# Mutating a nanobody against an isochorismatase family protein

The target was an isochorismatase family protein from an Actinomycetes bacterium.

Target sequence: MAMDVGPFLDPSTTAVLVVETQAKLLDPVNPRIPGLAKSAEDIDLVGHIATLNHAARDAGVQIIFINNSWRAHGIGRPTNDLIRGRASGGEWSGGLGPVAPGLDPQPQDLIIERELGLTSFASSPLDNYLRNLGIKSLVITGMSANLAVLGTTIEATNAGYKSTVLSDCIAGDPPEYVPYLLKYTIRNIALVTTSDVVIDHWKSIT

Starting nanobody, numbered sequentially along the chain: QVQLQESGGGLVQAGGSLRLSCAASGNISPSRSRGWYRQAPGKEREFVAAITSLGRTFYADSVKGRFTISRDNAKNTVYLQMNSLKPEDTAVYYCASLSGYYWGQGTQVTVSS

Predicted complex (target, then binder):
Amino acid sequence: MAMDVGPFLDPSTTAVLVVETQAKLLDPVNPRIPGLAKSAEDIDLVGHIATLNHAARDAGVQIIFINNSWRAHGIGRPTNDLIRGRASGGEWSGGLGPVAPGLDPQPQDLIIERELGLTSFASSPLDNYLRNLGIKSLVITGMSANLAVLGTTIEATNAGYKSTVLSDCIAGDPPEYVPYLLKYTIRNIALVTTSDVVIDHWKSIT
Amino acid sequence: QVQLQESGGGLVQAGGSLRLSCAASGNISPSRSRGWYRQAPGKEREFVAAITSLGRTFYADSVKGRFTISRDNAKNTVYLQMNSLKPEDTAVYYCASLSGYYWGQGTQVTVSS
């Protein structure tokens, strides 16, 4: 069956989510998750997301960056030791820094600085923004595939959004896990395709 | 392992042109997305231009129409052709992967009025 992405991708009701694609997570010097930074670079994650975002803006699709910006000084910090991290000092404060250099956020983009949780809807104003914008479907990108992307996709499903996950626009650790996650988990709750399919669709209708 | 090396900077009069080169060595794919960034003294580093693995190009508004990014896959080199240079283009120019995983050391561009 040929992939029909149209019902998931109407520009007037679709937003692109760029999840936690932030400088500290991608930094090879003291990376928070060392294998993840290399995996993202090896697949050209930021190049693919930047290409998608350019096409999205041309089509009038809203782009929303969802950044981890946990509070300095510990107020509201999660008590789960696994989430608090084990790297050298400072990794729990200030979050993961600005978006990756190549993503170049534009004035019309939304940036949500999430101070709590692991995923994009919990403890954030995302759902309110999506409802106010009349959004009904989401194209979900970013990292990690293992947690933030997966969790955001589940949250989106629970909140009633149609979701699309782009296999060339997510990164996980180890990288060989990502195809299994897509095949056995994500496909149950989201359309799985590639950025070029989505871009071609938007070009064909605009 | 992978090293990005910029060259081609220098001093130029306003209205002039320069071509920067970014040669990659090591195991980076010749088609991997790369970009140019610049940092003037006392300012934050800013995006200038990018070329993706599929050949798409993007430019900051401040340089659009004056700068052109291109790639020679055989030489594993990305270029930035800078025309109609202005004093405000004065900065250290860095080549980097778009993720920021790899960075060059930078090359100085100075545009005199």

All structures and binding outcomes below were predicted by a model, and none was measured.

## CDR2 and CDR1 near target H54 and D44

Step 1 introduced L54G/R56Y into CDR2 of the starting design, and predicted binding was improved. Binder R56 had packed against target T51 and hydrogen-bonded to H54, but its positive charge lay near that of target K203. Y56 kept a hydrogen bond to H54 and rested against that residue, probably relieving the repulsion. Binder position 54 made no lasting contact as either leucine or glycine. This step alone could not apportion the credit, and the double mutant became the reference, the design on which further mutations were built.

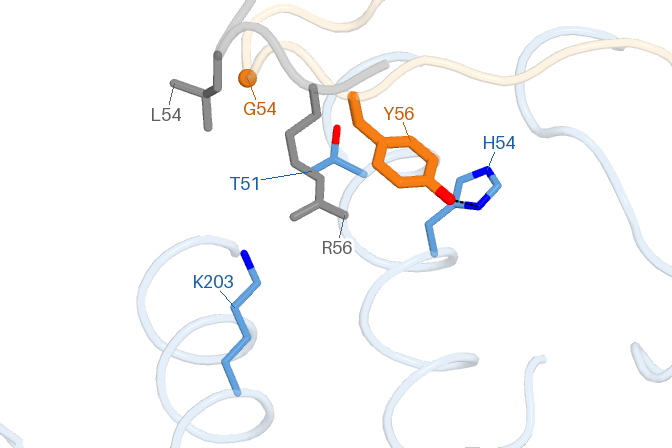
R56Y and L54G near target T51, H54 and K203, with old side chains in gray, new ones in orange and target residues in blue. Only one of the repeated predictions is pictured each time, with dashes for its possible hydrogen bonds; only those that persist from model to model count as bonds in the text.

Step 2 combined S33F in CDR1 with T52F in CDR2, and predicted binding was sharply reduced. In the reference, binder S33 hydrogen-bonded to target D44 through both backbone and side chain, and binder T52 hydrogen-bonded to target T51. Phenylalanine is much larger than either residue and has no hydroxyl, so crowding and lost hydrogen bonds were both plausible causes. The model could not place the variant reliably, and the reference was kept.

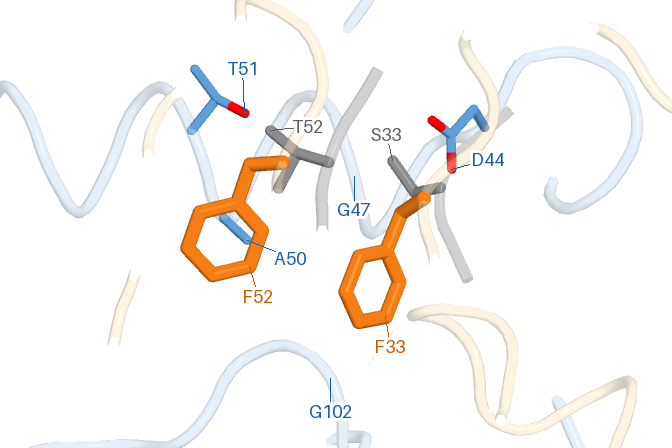
T52F and S33F with target D44, G47, A50, T51 and G102.

## CDR3 and the patch around target P28

In step 3, G55D/Y101R left predicted binding greatly reduced. Binder Y101, in CDR3, had lain across target P28 and the helical residues A37, K38 and E41. Arginine still touched P28 and E41 and hydrogen-bonded to the backbone of target D27, but no longer covered A37 or K38. A flexible, charged chain may have been a poor substitute for a flat ring. Position 55 in CDR2 had no stable contact before or after, although replacing its glycine could have strained the loop.

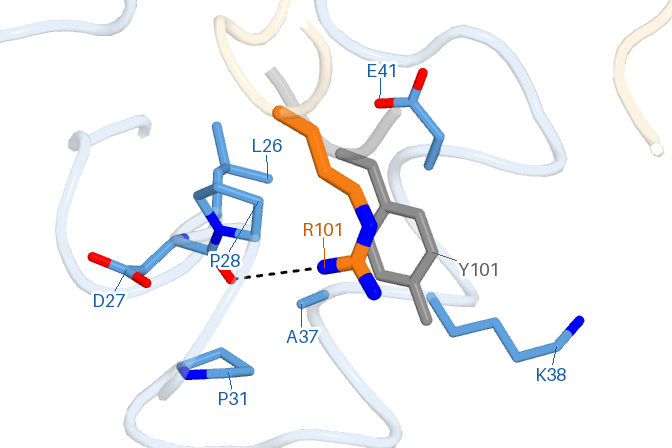
Y101R beside target D27, P28, A37, K38 and E41.

Step 4 tested G100I/Y101M in CDR3, and again predicted binding was heavily reduced. Binder G100 had only grazed target P28. Isoleucine added a branched side chain there, while methionine kept hydrophobic character at 101 but gave up the ring. No dependable pose emerged to show which mattered more, and the step 1 design remained the reference.

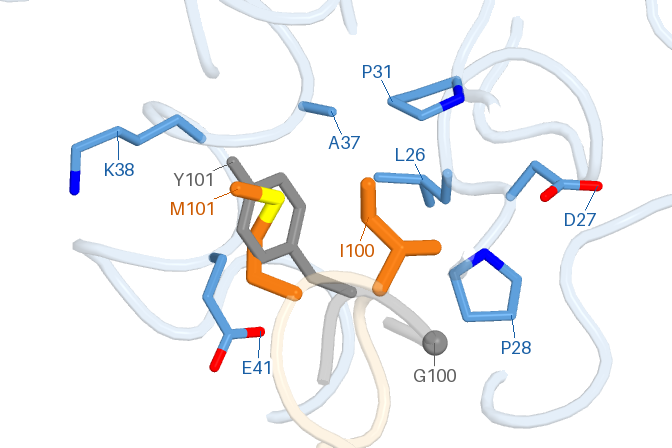
Y101M and G100I near target P28, A37, K38 and E41.

## CDR2 along the helix bearing target A50 and H54

With Y56W/G100A in step 5, predicted binding was essentially unchanged. Binder W56 still packed against target H54 but lacked tyrosine's hydrogen bond, which suggested that the aromatic contact mattered more than the hydroxyl. Binder A100, like glycine, only brushed target P28. Neither mutation was retained.

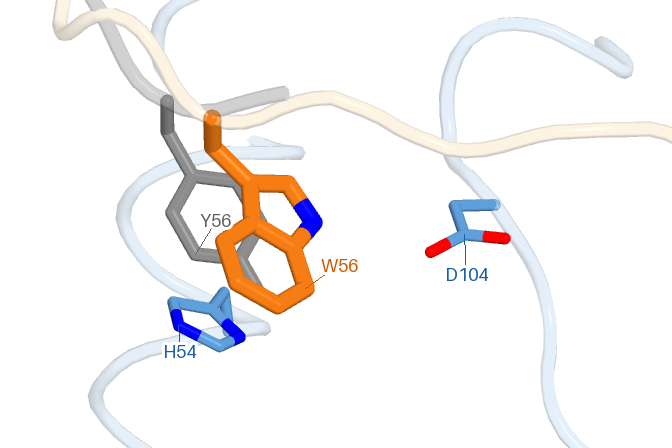
Y56W next to target H54 and D104.

Step 6 made the single CDR2 mutation F58Y, which improved predicted binding. Binder F58 had packed against target A50, H54, G102 and D104. Tyrosine kept the contacts with A50 and D104 and formed a hydrogen bond to the backbone of G102. Nearby, binder framework residue F47 gained contact with target D104, while binder T52 lost its hydrogen bond to target T51. The likely benefit came from the added hydroxyl, which found a polar partner while the ring stayed packed. L54G/R56Y/F58Y became the reference.

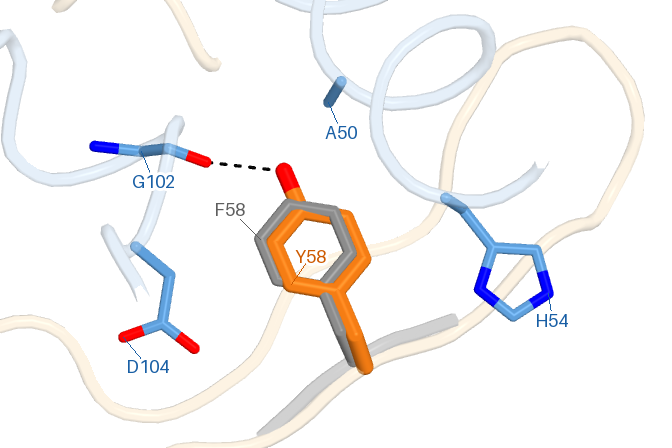
F58Y among target A50, H54, G102 and D104.

## CDR3 between target E41 and G102

Predicted binding was strongly reduced by T52G/S99G in step 7. Binder S99, in CDR3, had hydrogen-bonded to target E41 and packed against V46, whereas glycine barely reached either. Binder L98 also lost contact with target G102. Because T52 now touched the target only lightly, the missing serine was the more obvious suspect, but either glycine could have loosened its loop.

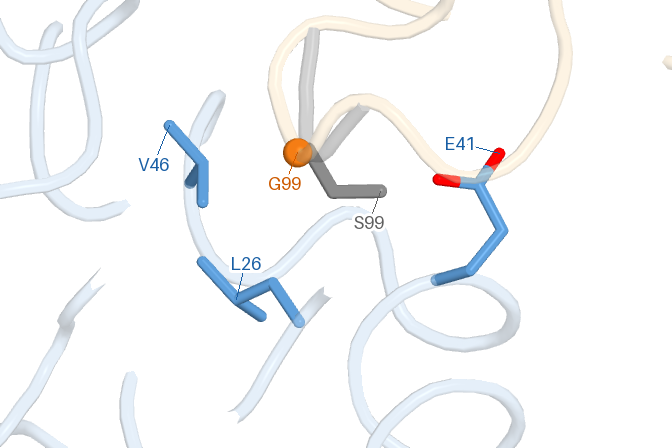
S99G with target L26, E41 and V46.

Step 8 paired S33N with Y101K, and predicted binding was much reduced. Asparagine can form hydrogen bonds, but it is longer than serine and may not have fitted against target D44. Lysine replaced the binder's ring with a positive charge near target K38, although E41 offered a possible partner. Without a trustworthy pose, these explanations stayed tentative.

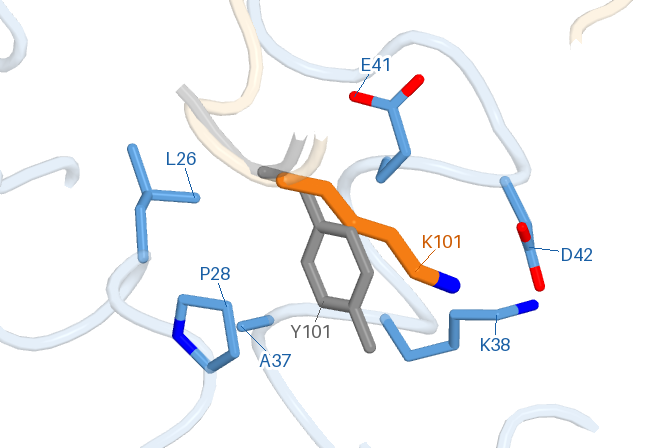
Y101K, laid onto the reference pose, near target P28, A37, K38 and E41.

Step 9, S33G/Y101W, also gave greatly reduced predicted binding. Binder W101 covered the same target residues as tyrosine, but G33 lost the hydrogen bonds to target D44. Binder F47 and L98 came away from target G102 as well. The loss at D44 offered the simplest explanation, though the larger ring might also have altered how the nanobody sat.

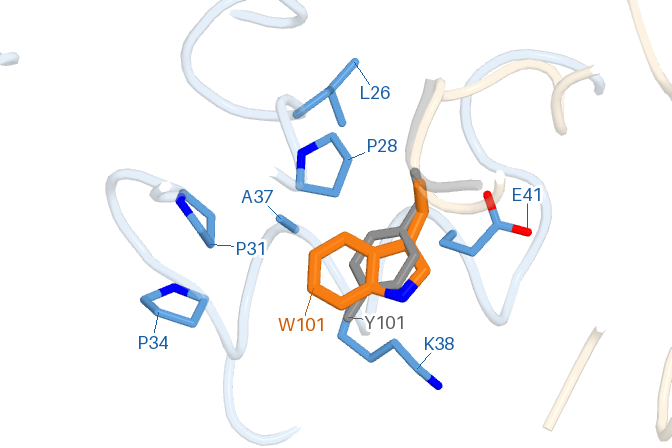
Y101W against target P28, A37, K38 and E41.

In step 10, the CDR3 mutation L98Q alone reduced predicted binding by a wide margin. Binder L98 had packed against target V46 and G102. Glutamine still touched V46 and traded the packing at G102 for a backbone hydrogen bond. That bond apparently did not repay the cost of stripping water from an amide and placing it beside a hydrophobic valine.

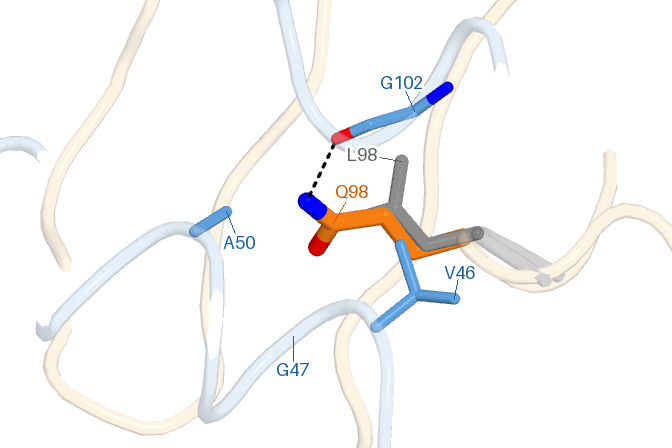
L98Q near target V46, G47, A50 and G102.

Step 11 introduced Y58F/S99D, and predicted binding was severely reduced. Reverting binder position 58 removed the hydrogen bond to target G102 and the packing against D104. Binder D99 lost serine's hydrogen bond to target E41, and probably faced repulsion from that carboxylate. The pose shifted, pulling binder F47 off target P101 and G102. Step 6 implied that the reversion bore some of the cost, but the aspartate's share was unknown. The step 6 design remained the reference.

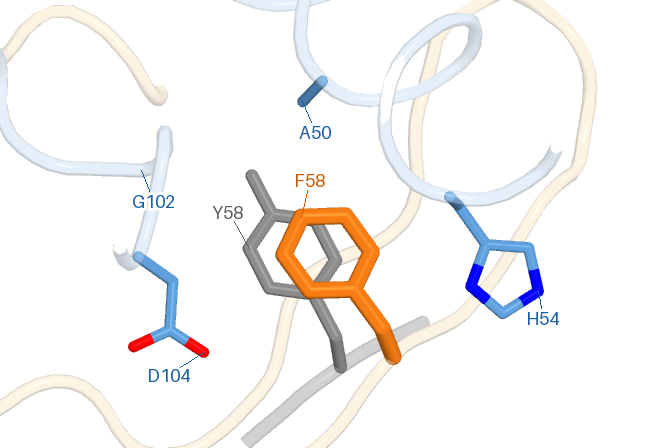
Y58F with target A50, H54, G102 and D104.

## Polar and aromatic contacts across the three loops

Step 12 placed S53R in CDR2, and predicted binding stayed about the same. Binder S53 had hardly touched target D44, whereas arginine formed a salt bridge with it. The attraction may have been offset by the cost of desolvating the charges and ordering a long side chain. The mutation was not carried forward.

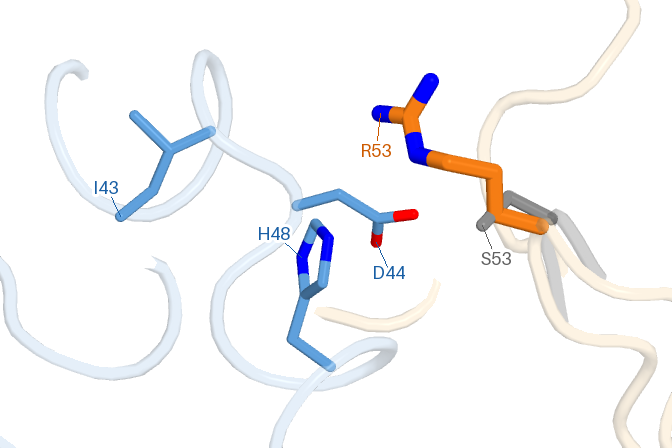
S53R beside target I43, D44 and H48.

Step 13 tested Y101N by itself, and predicted binding was markedly reduced. The short amide made only glancing contact with target P28, A37 and E41, and binder S99 lost its packing against target V46. As the only isolated mutation at binder position 101, it gave the clearest evidence that tyrosine's broad surface mattered there.

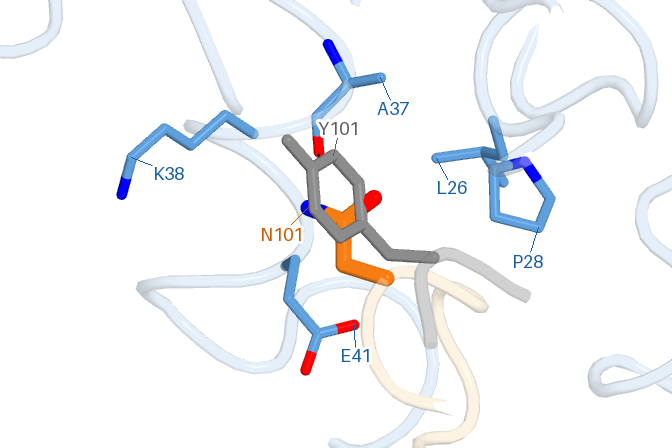
Y101N near target P28, A37, K38 and E41.

Restoring arginine with Y56R in step 14 left predicted binding far reduced. The binder lost both its packing and its hydrogen bond at target H54, and again placed a positive charge near target K203. This isolated the preference for tyrosine over arginine and suggested that R56Y had driven the gain in step 1. The effect of L54G alone remained unknown.

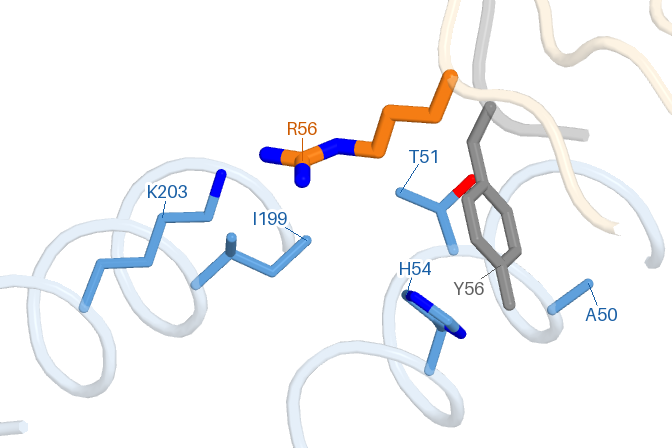
Y56R near target T51, H54 and K203.

For S99Y/Y102H in step 15, predicted binding was drastically reduced. Both binder residues had contacted target E41, S99 through a hydrogen bond and Y102 through packing. Tyrosine may have been too large for the serine's place between E41 and V46, while histidine offered a smaller ring at 102. The model found no convincing pose, so neither mutation could be singled out.

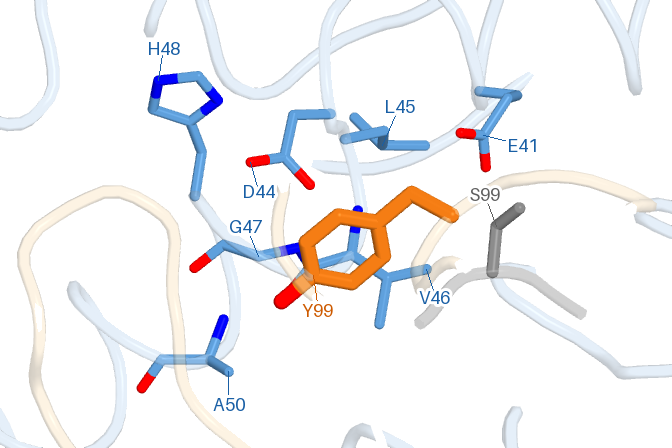
S99Y, laid onto the reference pose, near target E41, D44 and V46.

Step 16 made the CDR1 mutation R32Y, and predicted binding was reduced, though more moderately. Binder R32 had formed a salt bridge with target E41, hydrogen-bonded to its backbone and packed against D44. Tyrosine kept the D44 contact and hydrogen-bonded to the backbone of target D42 instead. Losing a positive charge against this acidic stretch was the probable cost, and the reference stood.

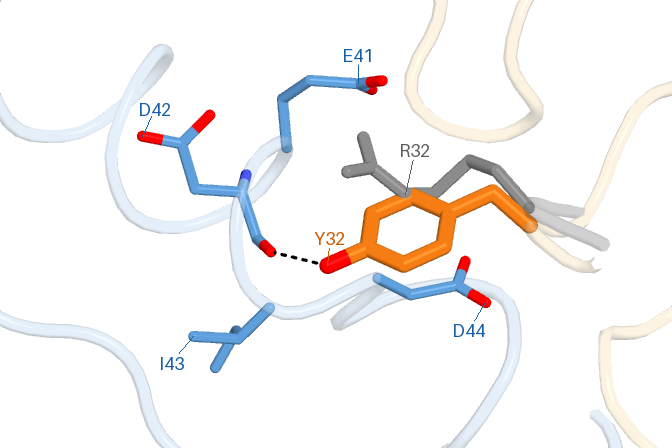
R32Y with target E41, D42, I43 and D44.

## The interface as a whole

The best design was that of step 6, L54G/R56Y/F58Y. Its interface was modelled with confidence, and its predicted binding was greatly improved over the start.

Final sequence: QVQLQESGGGLVQAGGSLRLSCAASGNISPSRSRGWYRQAPGKEREFVAAITSGGYTYYADSVKGRFTISRDNAKNTVYLQMNSLKPEDTAVYYCASLSGYYWGQGTQVTVSS

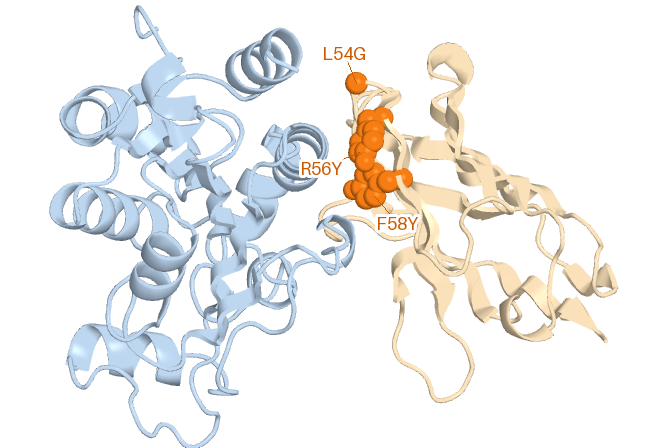
The final complex, with the target in pale blue, the binder in pale orange and side chains that differ from the start as orange spheres.

Against the target's acidic E41 and D44, the predictions favored a positive charge at binder position 32 and small hydroxyl side chains at 33 and 99, although those serines were only ever changed alongside other residues. Binder S97 and Y102 also contacted E41 in the final model. An extra salt bridge from position 53 brought no predicted gain.

Elsewhere, the predictions favored packing: leucine at binder position 98 against target V46, tyrosine at 101 across P28, A37, K38 and E41, and an aromatic ring at 56 against H54. At 58 they preferred tyrosine, whose hydroxyl reached the backbone of target G102 beside the binder's F47. They argued against a positive charge near target K203, amide side chains at 98 or 101 and, less conclusively, bulky residues or glycine in place of S33 and S99.